# Editing an antibody Fv against a RidA family protein

The antibody covers a largely helical surface of an alphaproteobacterial RidA family protein, where acidic side chains, histidines and valines lie along the helices and adjoining loops. All structures and binding outcomes here are computed predictions, not measurements.

Target sequence: TLDSEGQTDDILHQIVVLLADLGTDKTRILSVQIFLTDINEIGNMNKAWDVWLDTGHKPARATVEAKLADPDWRVEITAIAALR

Starting design: VH: DVQLQESGPSLVKPSQTLSLTCSVTGDSKSVRYVSWIRKFPGNRLEYMGYVRRSGMIYYNPSLKSRISITRDTSKNQYYLDLNSVTTEDTATYYCANENLSYWGQGTLVTVSA VL: DIVLTQSPATLSVTPGNSVSLSCRASQSIDGFLHWYQQKSHESPRLLIKAASTLVSGIPSRFSGSGSGTDFTLSINSVETEDFGMYFCQQNLGLLDTFGGGTKLEIK

Backbone model:
């Protein structure tokens, strides 16, 4: 029921939790792949993304359109991060 | 623009539960989640936790056994419950949006017998 | 927990002079450091986000610098409306923390 901005916000939060469990943090993210079911929603996704990593430090990022495994998903994000 | 407003009792007795409400008005859809922060006498600020519109929560570990943060999305209201309070919980309590750019006016809660 | 240490605790300044306030983090927080002003009986007001980005509506006499562990808030030509408390805040991970504050008072 969340739109692409809301889904992005939740996914990024889950990534922060996962990184913390591994003893690392979001500054150690090296690359990110973002999948959208509708590429025209990239602006809404970016609203959540830009707030999340608003330091001028940016990982490599690619955003593409794709059909996702769950019909309710509008966004999927994968990340590669370095350990400490 | 977004407005946040704290409400609740200003005096709570020790061992009771402190309960506060944060009401979000204006462009309330722009608020992804609400955080609770308190300021002790002596100007020390402490981040207490949040609840996201999705229901995901985070609590400051120092408060985890006593704190509950919930929400009612239909009312744009967010709730803080702090159990088993002592005089050390006397503070001004604030709610704020996700990046702490909009804060409520704060409500002073005194814990006293 | 990431501890933020602000110095000095109190800074007295004559209006028109410039000041710098320090915030030091116990570990690198990259640029995830934000500055707030809080005047008596008011809520905190965000001044600088992400170490150096001036928030819309904040006077240009405020500026922020630093990265990693050492951060500075600078106020060029302090005005009487600027006195009050200043706090730094970090949001690198899940638990946000705040510095102990610097009180800016008119000399």
């Amino acid at each position: 029921t969340l739109d692409s901005e809301g889904q992005t916000d939740d996914i990024l939060h889950q990534i922060v939790v996962l990184l913390a469990d591994l003893g690392t943090d979001k500054t150690r993210i090296l690359s990110v792949q973002i999948f959208l079911t509708d590429i025209n929603e990239i602006g809404n996704m970016n609203k959540a993304w830009d707030v999340w990593l608003d330091t001028g430090h940016k990982p490599a990022r690619a955003t593409v359109e794709a059909k996702l495994a769950d019909p309710d998903w509008r966004v999927e994000i994968t990340a590669i991060a370095a350990l400490r | 623009d977004v407005q946040l407003q704290e409400s609740g009792p200003s005096l709570v007795k020790p061992s009771q539960t402190l309960s506060l409400t944060c009401s979000v008005t204006g462009d309330s859809k722009s608020v992804r989640y609400v955080s609770w922060i308190r300021k002790f006498p002596g100007n020390r600020l402490e981040y207490m936790g949040y609840v996201r519109r999705s229901g995901m929560i985070y609590y400051n570990p120092s408060l985890k056994s006593r704190i509950s943060i919930t929400r009612d999305t239909s009312k744009n209201q967010y709730y803080l419950d702090l159990n088993s309070v002592t005089t050390e919980d006397t503070a001004t309590y604030y709610c704020a949006n996700e990046n702490l750019s909009y804060w409520g006016q704060g409500t002073l809660v005194t814990v006293s017998a | 927990d990431i501890v933020l240490t602000q110095s000095p605790a109190t800074l007295s300044v004559t209006p028109g002079n410039s000041v710098s306030l320090s915030c030091r983090a116990s570990q690198s927080i990259d640029g995830f450091l934000h500055w707030y002003q809080q005047k008596s009986h008011e809520s905190p007001r965000l001044l600088i986000k992400a170490a150096s980005t001036l928030v819309s509506g904040i006077p240009s006499r405020f500026s922020g610098s630093g990265s990693g562990t050492d951060f500075t808030l600078s106020i060029n030509s302090v005005e009487t409306e600027d006195f009050g408390m200043y706090f730094c805040q970090q949001n690198l991970g899940l638990l946000d923390t705040f510095g102990g504050g610097t009180k800016l008072e008119i000399k």

HC and LC mark the antibody's heavy and light chains, each numbered sequentially rather than by an antibody scheme. Initially, the HC meets the target around E5, D9, D10 and H13, while the LC covers V16, V17, D25 to T27, D54 and T55. Each candidate is made from, and compared with, the best design so far, called the working design.

## 1. HC Y50W

HC Y50W, in CDR-H2, is predicted to be highly deleterious. The tyrosine lies against target H13 and hydrogen-bonds to it. Tryptophan is bulkier and lacks the hydroxyl, either of which could disturb this pairing, but the edited complex is too uncertain to show new contacts.

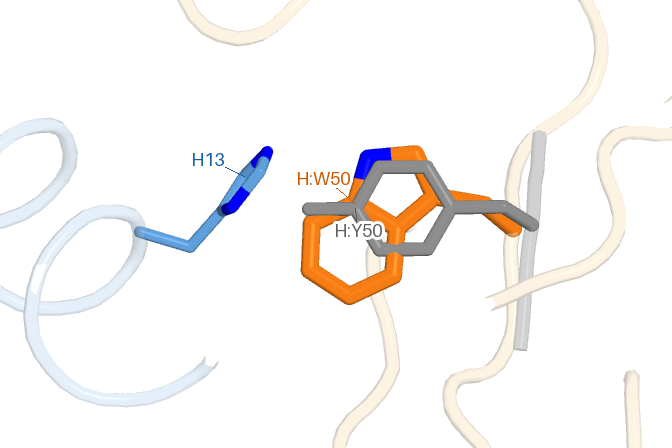
HC Y50W beside target H13, with the old side chain gray, the new one orange and the target blue. Only one of the repeated predictions is pictured each time, with dashes for its possible hydrogen bonds; the text follows the consensus of the predictions, so the two can differ.

## 2. LC F32L and LC L92F

Combining LC F32L in CDR-L1 with LC L92F in CDR-L3 makes the modelled interaction much weaker. LC F32 originally rests on target K26, T27 and T55, and LC L92 on target D25. No reliable arrangement emerges for the candidate, and the effect of removing one ring cannot be separated from that of adding the other.

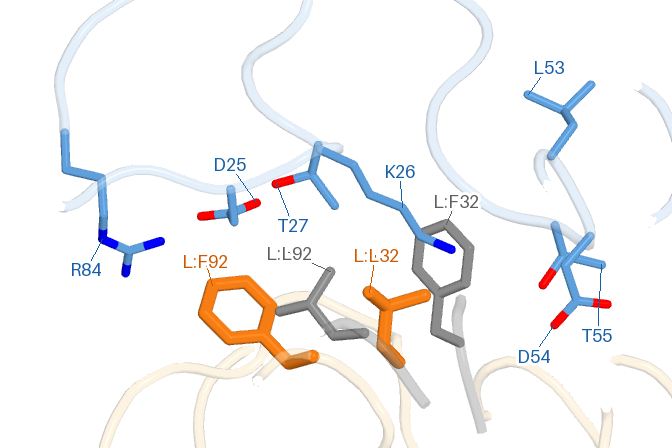
LC F32L and LC L92F with target D25, K26, T27 and T55.

## 3. HC M56L

The CDR-H2 edit HC M56L is predicted to be neutral. Flexible methionine stretches across target D10, H13 and Q14, whereas the shorter, branched leucine reaches only D10. HC R52 also loses its hydrogen bond to target H13. These contacts appear dispensable, but without a gain the working design keeps methionine.

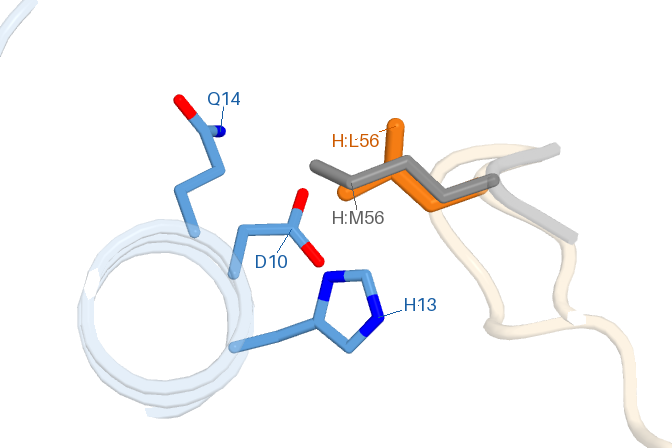
HC M56L near target D10, H13 and Q14.

## 4. LC L92R

With LC L92R, the candidate underperforms badly in silico. Leucine sits against target D25, so arginine might seem to offer a salt bridge, yet no dependable binding geometry results. Its length, or repulsion from neighboring target K26, may outweigh that attraction.

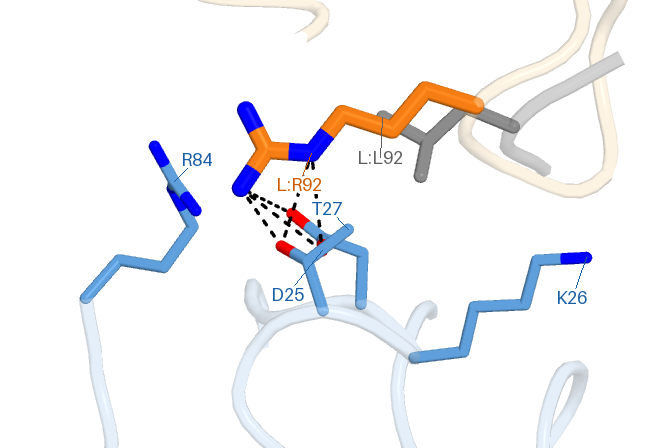
LC L92R with target D25, K26, T27 and R84.

## 5. LC G31N and LC L92F

Together, LC G31N and LC L92F are predicted to be severely damaging. The CDR-L1 glycine only grazes target T55, while the leucine contacts target D25. Neither replacement can be placed with confidence. Asparagine may restrict the loop's backbone, or phenylalanine may crowd its site, but the pair does not isolate either cause.

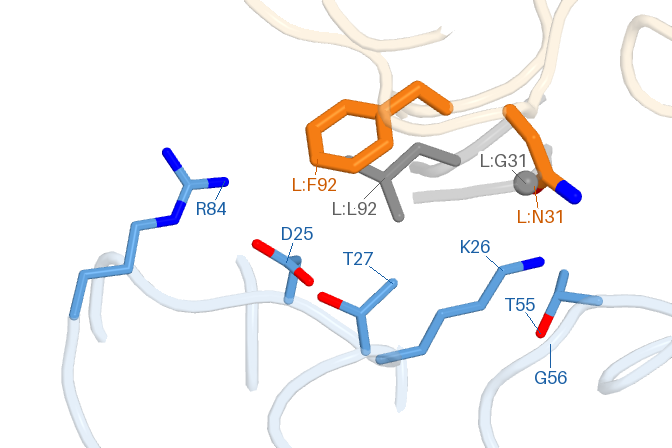
LC G31N and LC L92F near target D25, K26, T27 and T55.

## 6. LC A50V

The modelled interaction gets far weaker with LC A50V in CDR-L2. Alanine's methyl group touches target D54, which also forms a salt bridge with LC K49. Branched valine may need more room than this site offers, although its contacts remain unresolved. The starting sequence is still the working design.

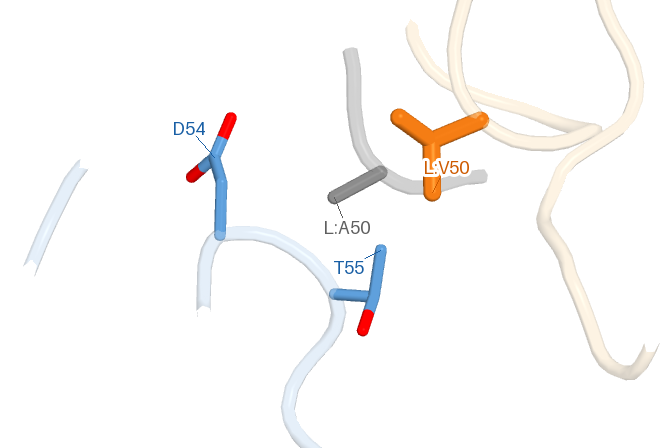
LC A50V beside target D54 and T55.

## 7. HC Y33Q

HC Y33Q, in CDR-H1, outperforms the working design in silico and is carried forward. Tyrosine has only glancing contact with target D9, and the smaller glutamine merely brushes target H13. Meanwhile, HC S54 loses its hydrogen bond to target D10, and LC K49 its salt bridge to target D54. The contacts do not explain the gain.

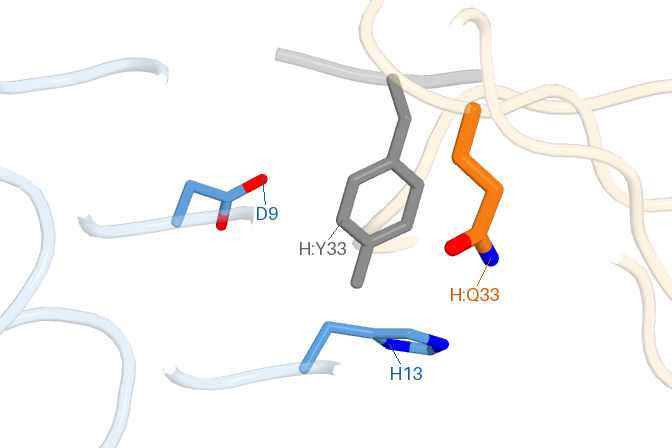
HC Y33Q with target D9 and H13.

## 8. LC N91W

In CDR-L3, LC N91W is predicted to be tolerated, with no real gain. Asparagine scarcely reaches target K26, whereas tryptophan lies against target K26 and W52 and makes a backbone hydrogen bond with K26. Elsewhere, HC R32 gains contact with target G6, and LC L94 leaves target V16. Added contact need not improve a prediction, and the working design retains asparagine.

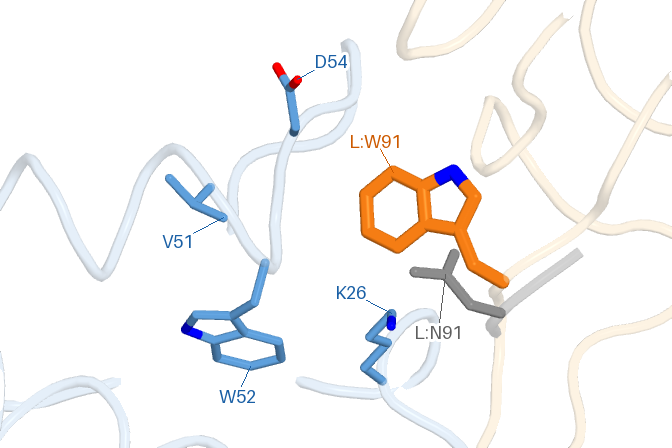
LC N91W among target K26, V51, W52 and D54.

## 9. HC R52P

HC R52P, in CDR-H2, is predicted to be strongly deleterious. In the working design, arginine forms salt bridges with target D9 and D10 and leans on H13. Proline removes the positive charge and constrains the backbone, and either could explain why the candidate finds no convincing fit.

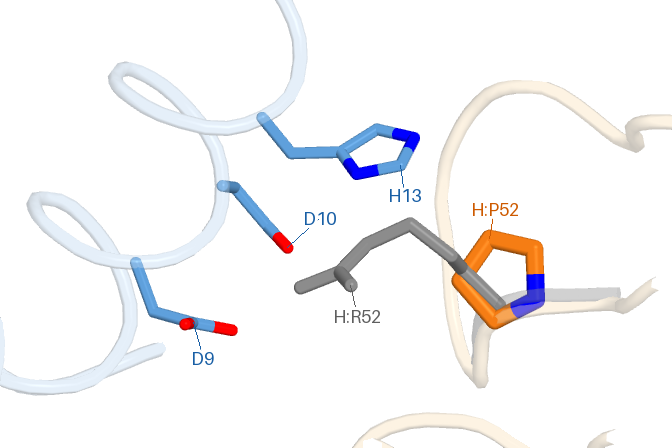
HC R52P overlaid on the earlier design's pose, with target D9, D10 and H13.

## 10. HC E98F and LC F32Y

Pairing HC E98F with LC F32Y makes the modelled interaction stronger, and both enter the working design. In CDR-H3, glutamate has no lasting target contact, whereas phenylalanine meets hydrophobic target V51. In CDR-L1, tyrosine preserves the ring's contacts with target K26, T27 and T55, adds L53, and hydrogen-bonds to the W52 backbone. HC R32 also picks up target G6, while LC L94 loses target V16.

Nonpolar packing and the new hydroxyl are both plausible contributors, but neither edit is tested alone.

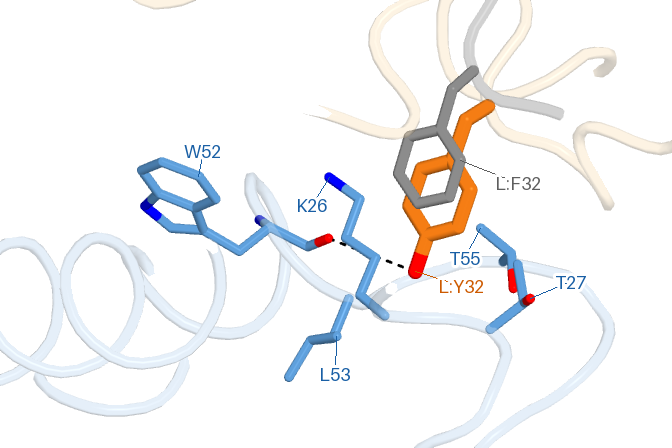
LC F32Y with target K26, T27, W52, L53 and T55.

## 11. HC Y50F

The candidate carrying HC Y50F underperforms by a wide margin in silico, so tyrosine stays. Phenylalanine still rests against target H13 but cannot supply the hydrogen bond. Since tryptophan also fares poorly here, the likely requirement is a well-placed hydroxyl as well as a ring.

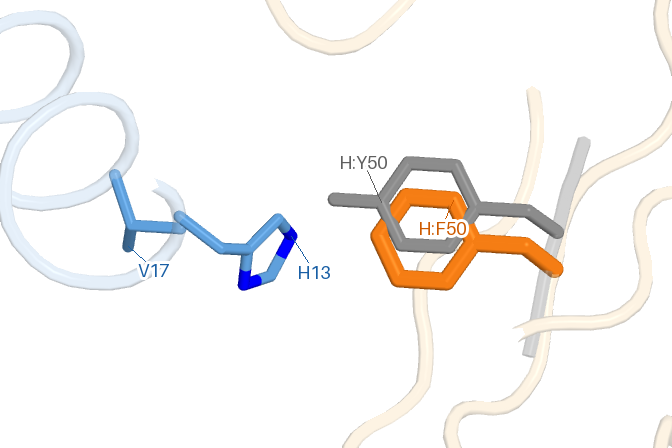
HC Y50F near target H13 and V17.

## 12. HC N99V

HC N99V, in CDR-H3, is predicted to be advantageous and joins the working design. Both side chains only skim target V51, so the contacts offer no clear explanation. A nonpolar residue may suit the surroundings of that valine better than an amide does.

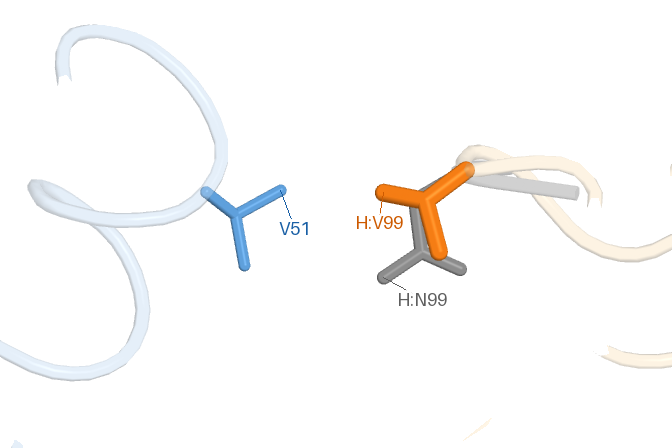
HC N99V beside target V51.

## 13. LC Y32E and LC L92P

With LC Y32E and LC L92P, the modelled interaction becomes much weaker. By this stage, tyrosine contacts target K26, T27 and T55, and leucine still meets target D25. The candidate has no trustworthy bound structure. Glutamate trades an aromatic surface for a charge, and proline may distort CDR-L3, so either could be responsible.

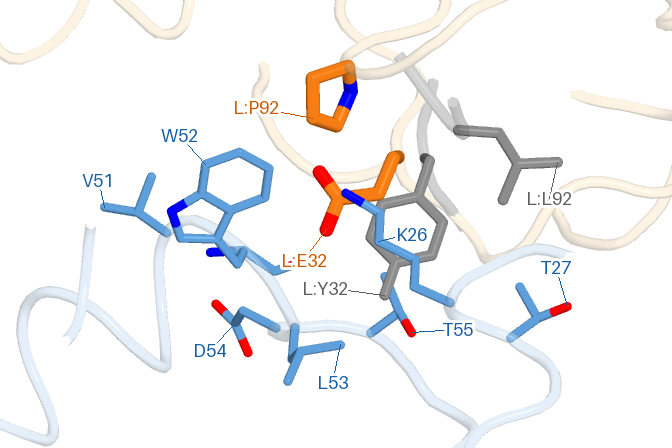
LC Y32E and LC L92P overlaid on the earlier design's pose, with target K26, T27 and V51 to T55.

## 14. LC L92E

LC L92E is predicted to be very damaging. Leucine's contact with target D25 gives way to an uncertain complex. Repulsion between carboxylates is plausible, but arginine also does badly here, suggesting that the loss of a compact, uncharged side chain matters more than the sign of the charge.

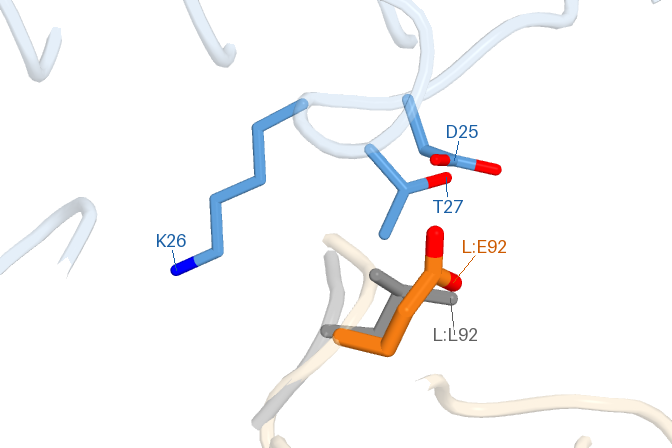
LC L92E overlaid on the earlier design's pose, with target D25, K26 and T27.

## 15. LC L92W

In silico, LC L92W greatly underperforms the working design. Leucine fits against target D25, whereas tryptophan's position cannot be reliably established. Hydrophobic character alone is apparently insufficient, and size and shape probably matter too.

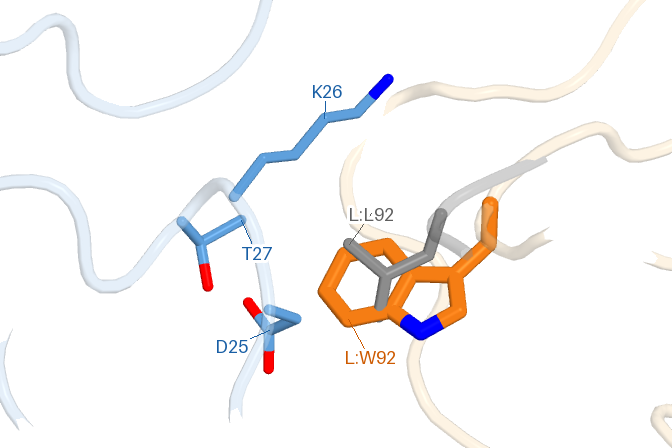
LC L92W beside target D25, K26 and T27.

## The resulting design

The best design carries HC Y33Q, HC E98F, HC N99V and LC F32Y. It far outperforms the starting design in silico, and its interface is predicted with confidence.

Final design: VH: DVQLQESGPSLVKPSQTLSLTCSVTGDSKSVRQVSWIRKFPGNRLEYMGYVRRSGMIYYNPSLKSRISITRDTSKNQYYLDLNSVTTEDTATYYCANFVLSYWGQGTLVTVSA VL: DIVLTQSPATLSVTPGNSVSLSCRASQSIDGYLHWYQQKSHESPRLLIKAASTLVSGIPSRFSGSGSGTDFTLSINSVETEDFGMYFCQQNLGLLDTFGGGTKLEIK

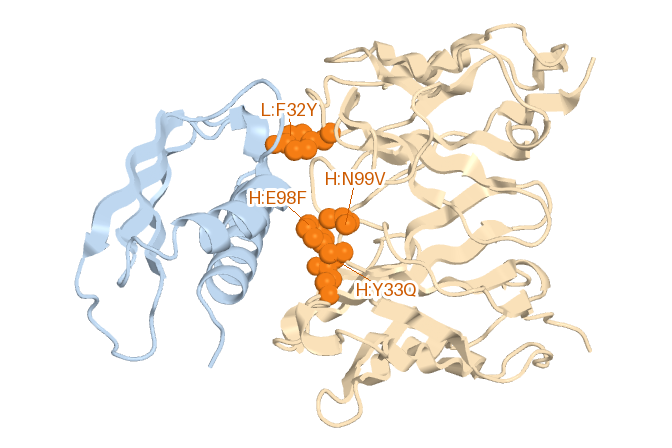
The whole final complex, with the target pale blue, the binder pale orange and side chains that differ from the start as orange spheres.

## What this target wants from a binder

Along the target's acidic helix, the predictions favor positive charge and a precise hydrogen bond. HC R32 pairs with target E5, HC R52 pairs with target D9 and D10, and HC Y50 offers its hydroxyl to target H13. HC M56 is more permissive, accepting leucine. Near target V51 and W52, the favored design is nonpolar, with HC F98 against both and HC V99 alongside. Glutamine is preferred to tyrosine at HC 33, for unclear reasons.

On the LC, the predictions favor keeping an aromatic ring at position 32 over target K26, T27 and T55, although the tyrosine's hydrogen bond to W52 is absent from the final model. Leucines at LC 92 and LC 94 cover target D25 and V17, respectively, while LC D30 touches target T27 and H57 and hydrogen-bonds to T55.

The predictions argue against charged residues or tryptophan at LC 92, valine at LC 50, proline at HC 52, and phenylalanine or tryptophan at HC 50. Phenylalanine and proline at LC 92 are also suspect, though they appear only in paired edits.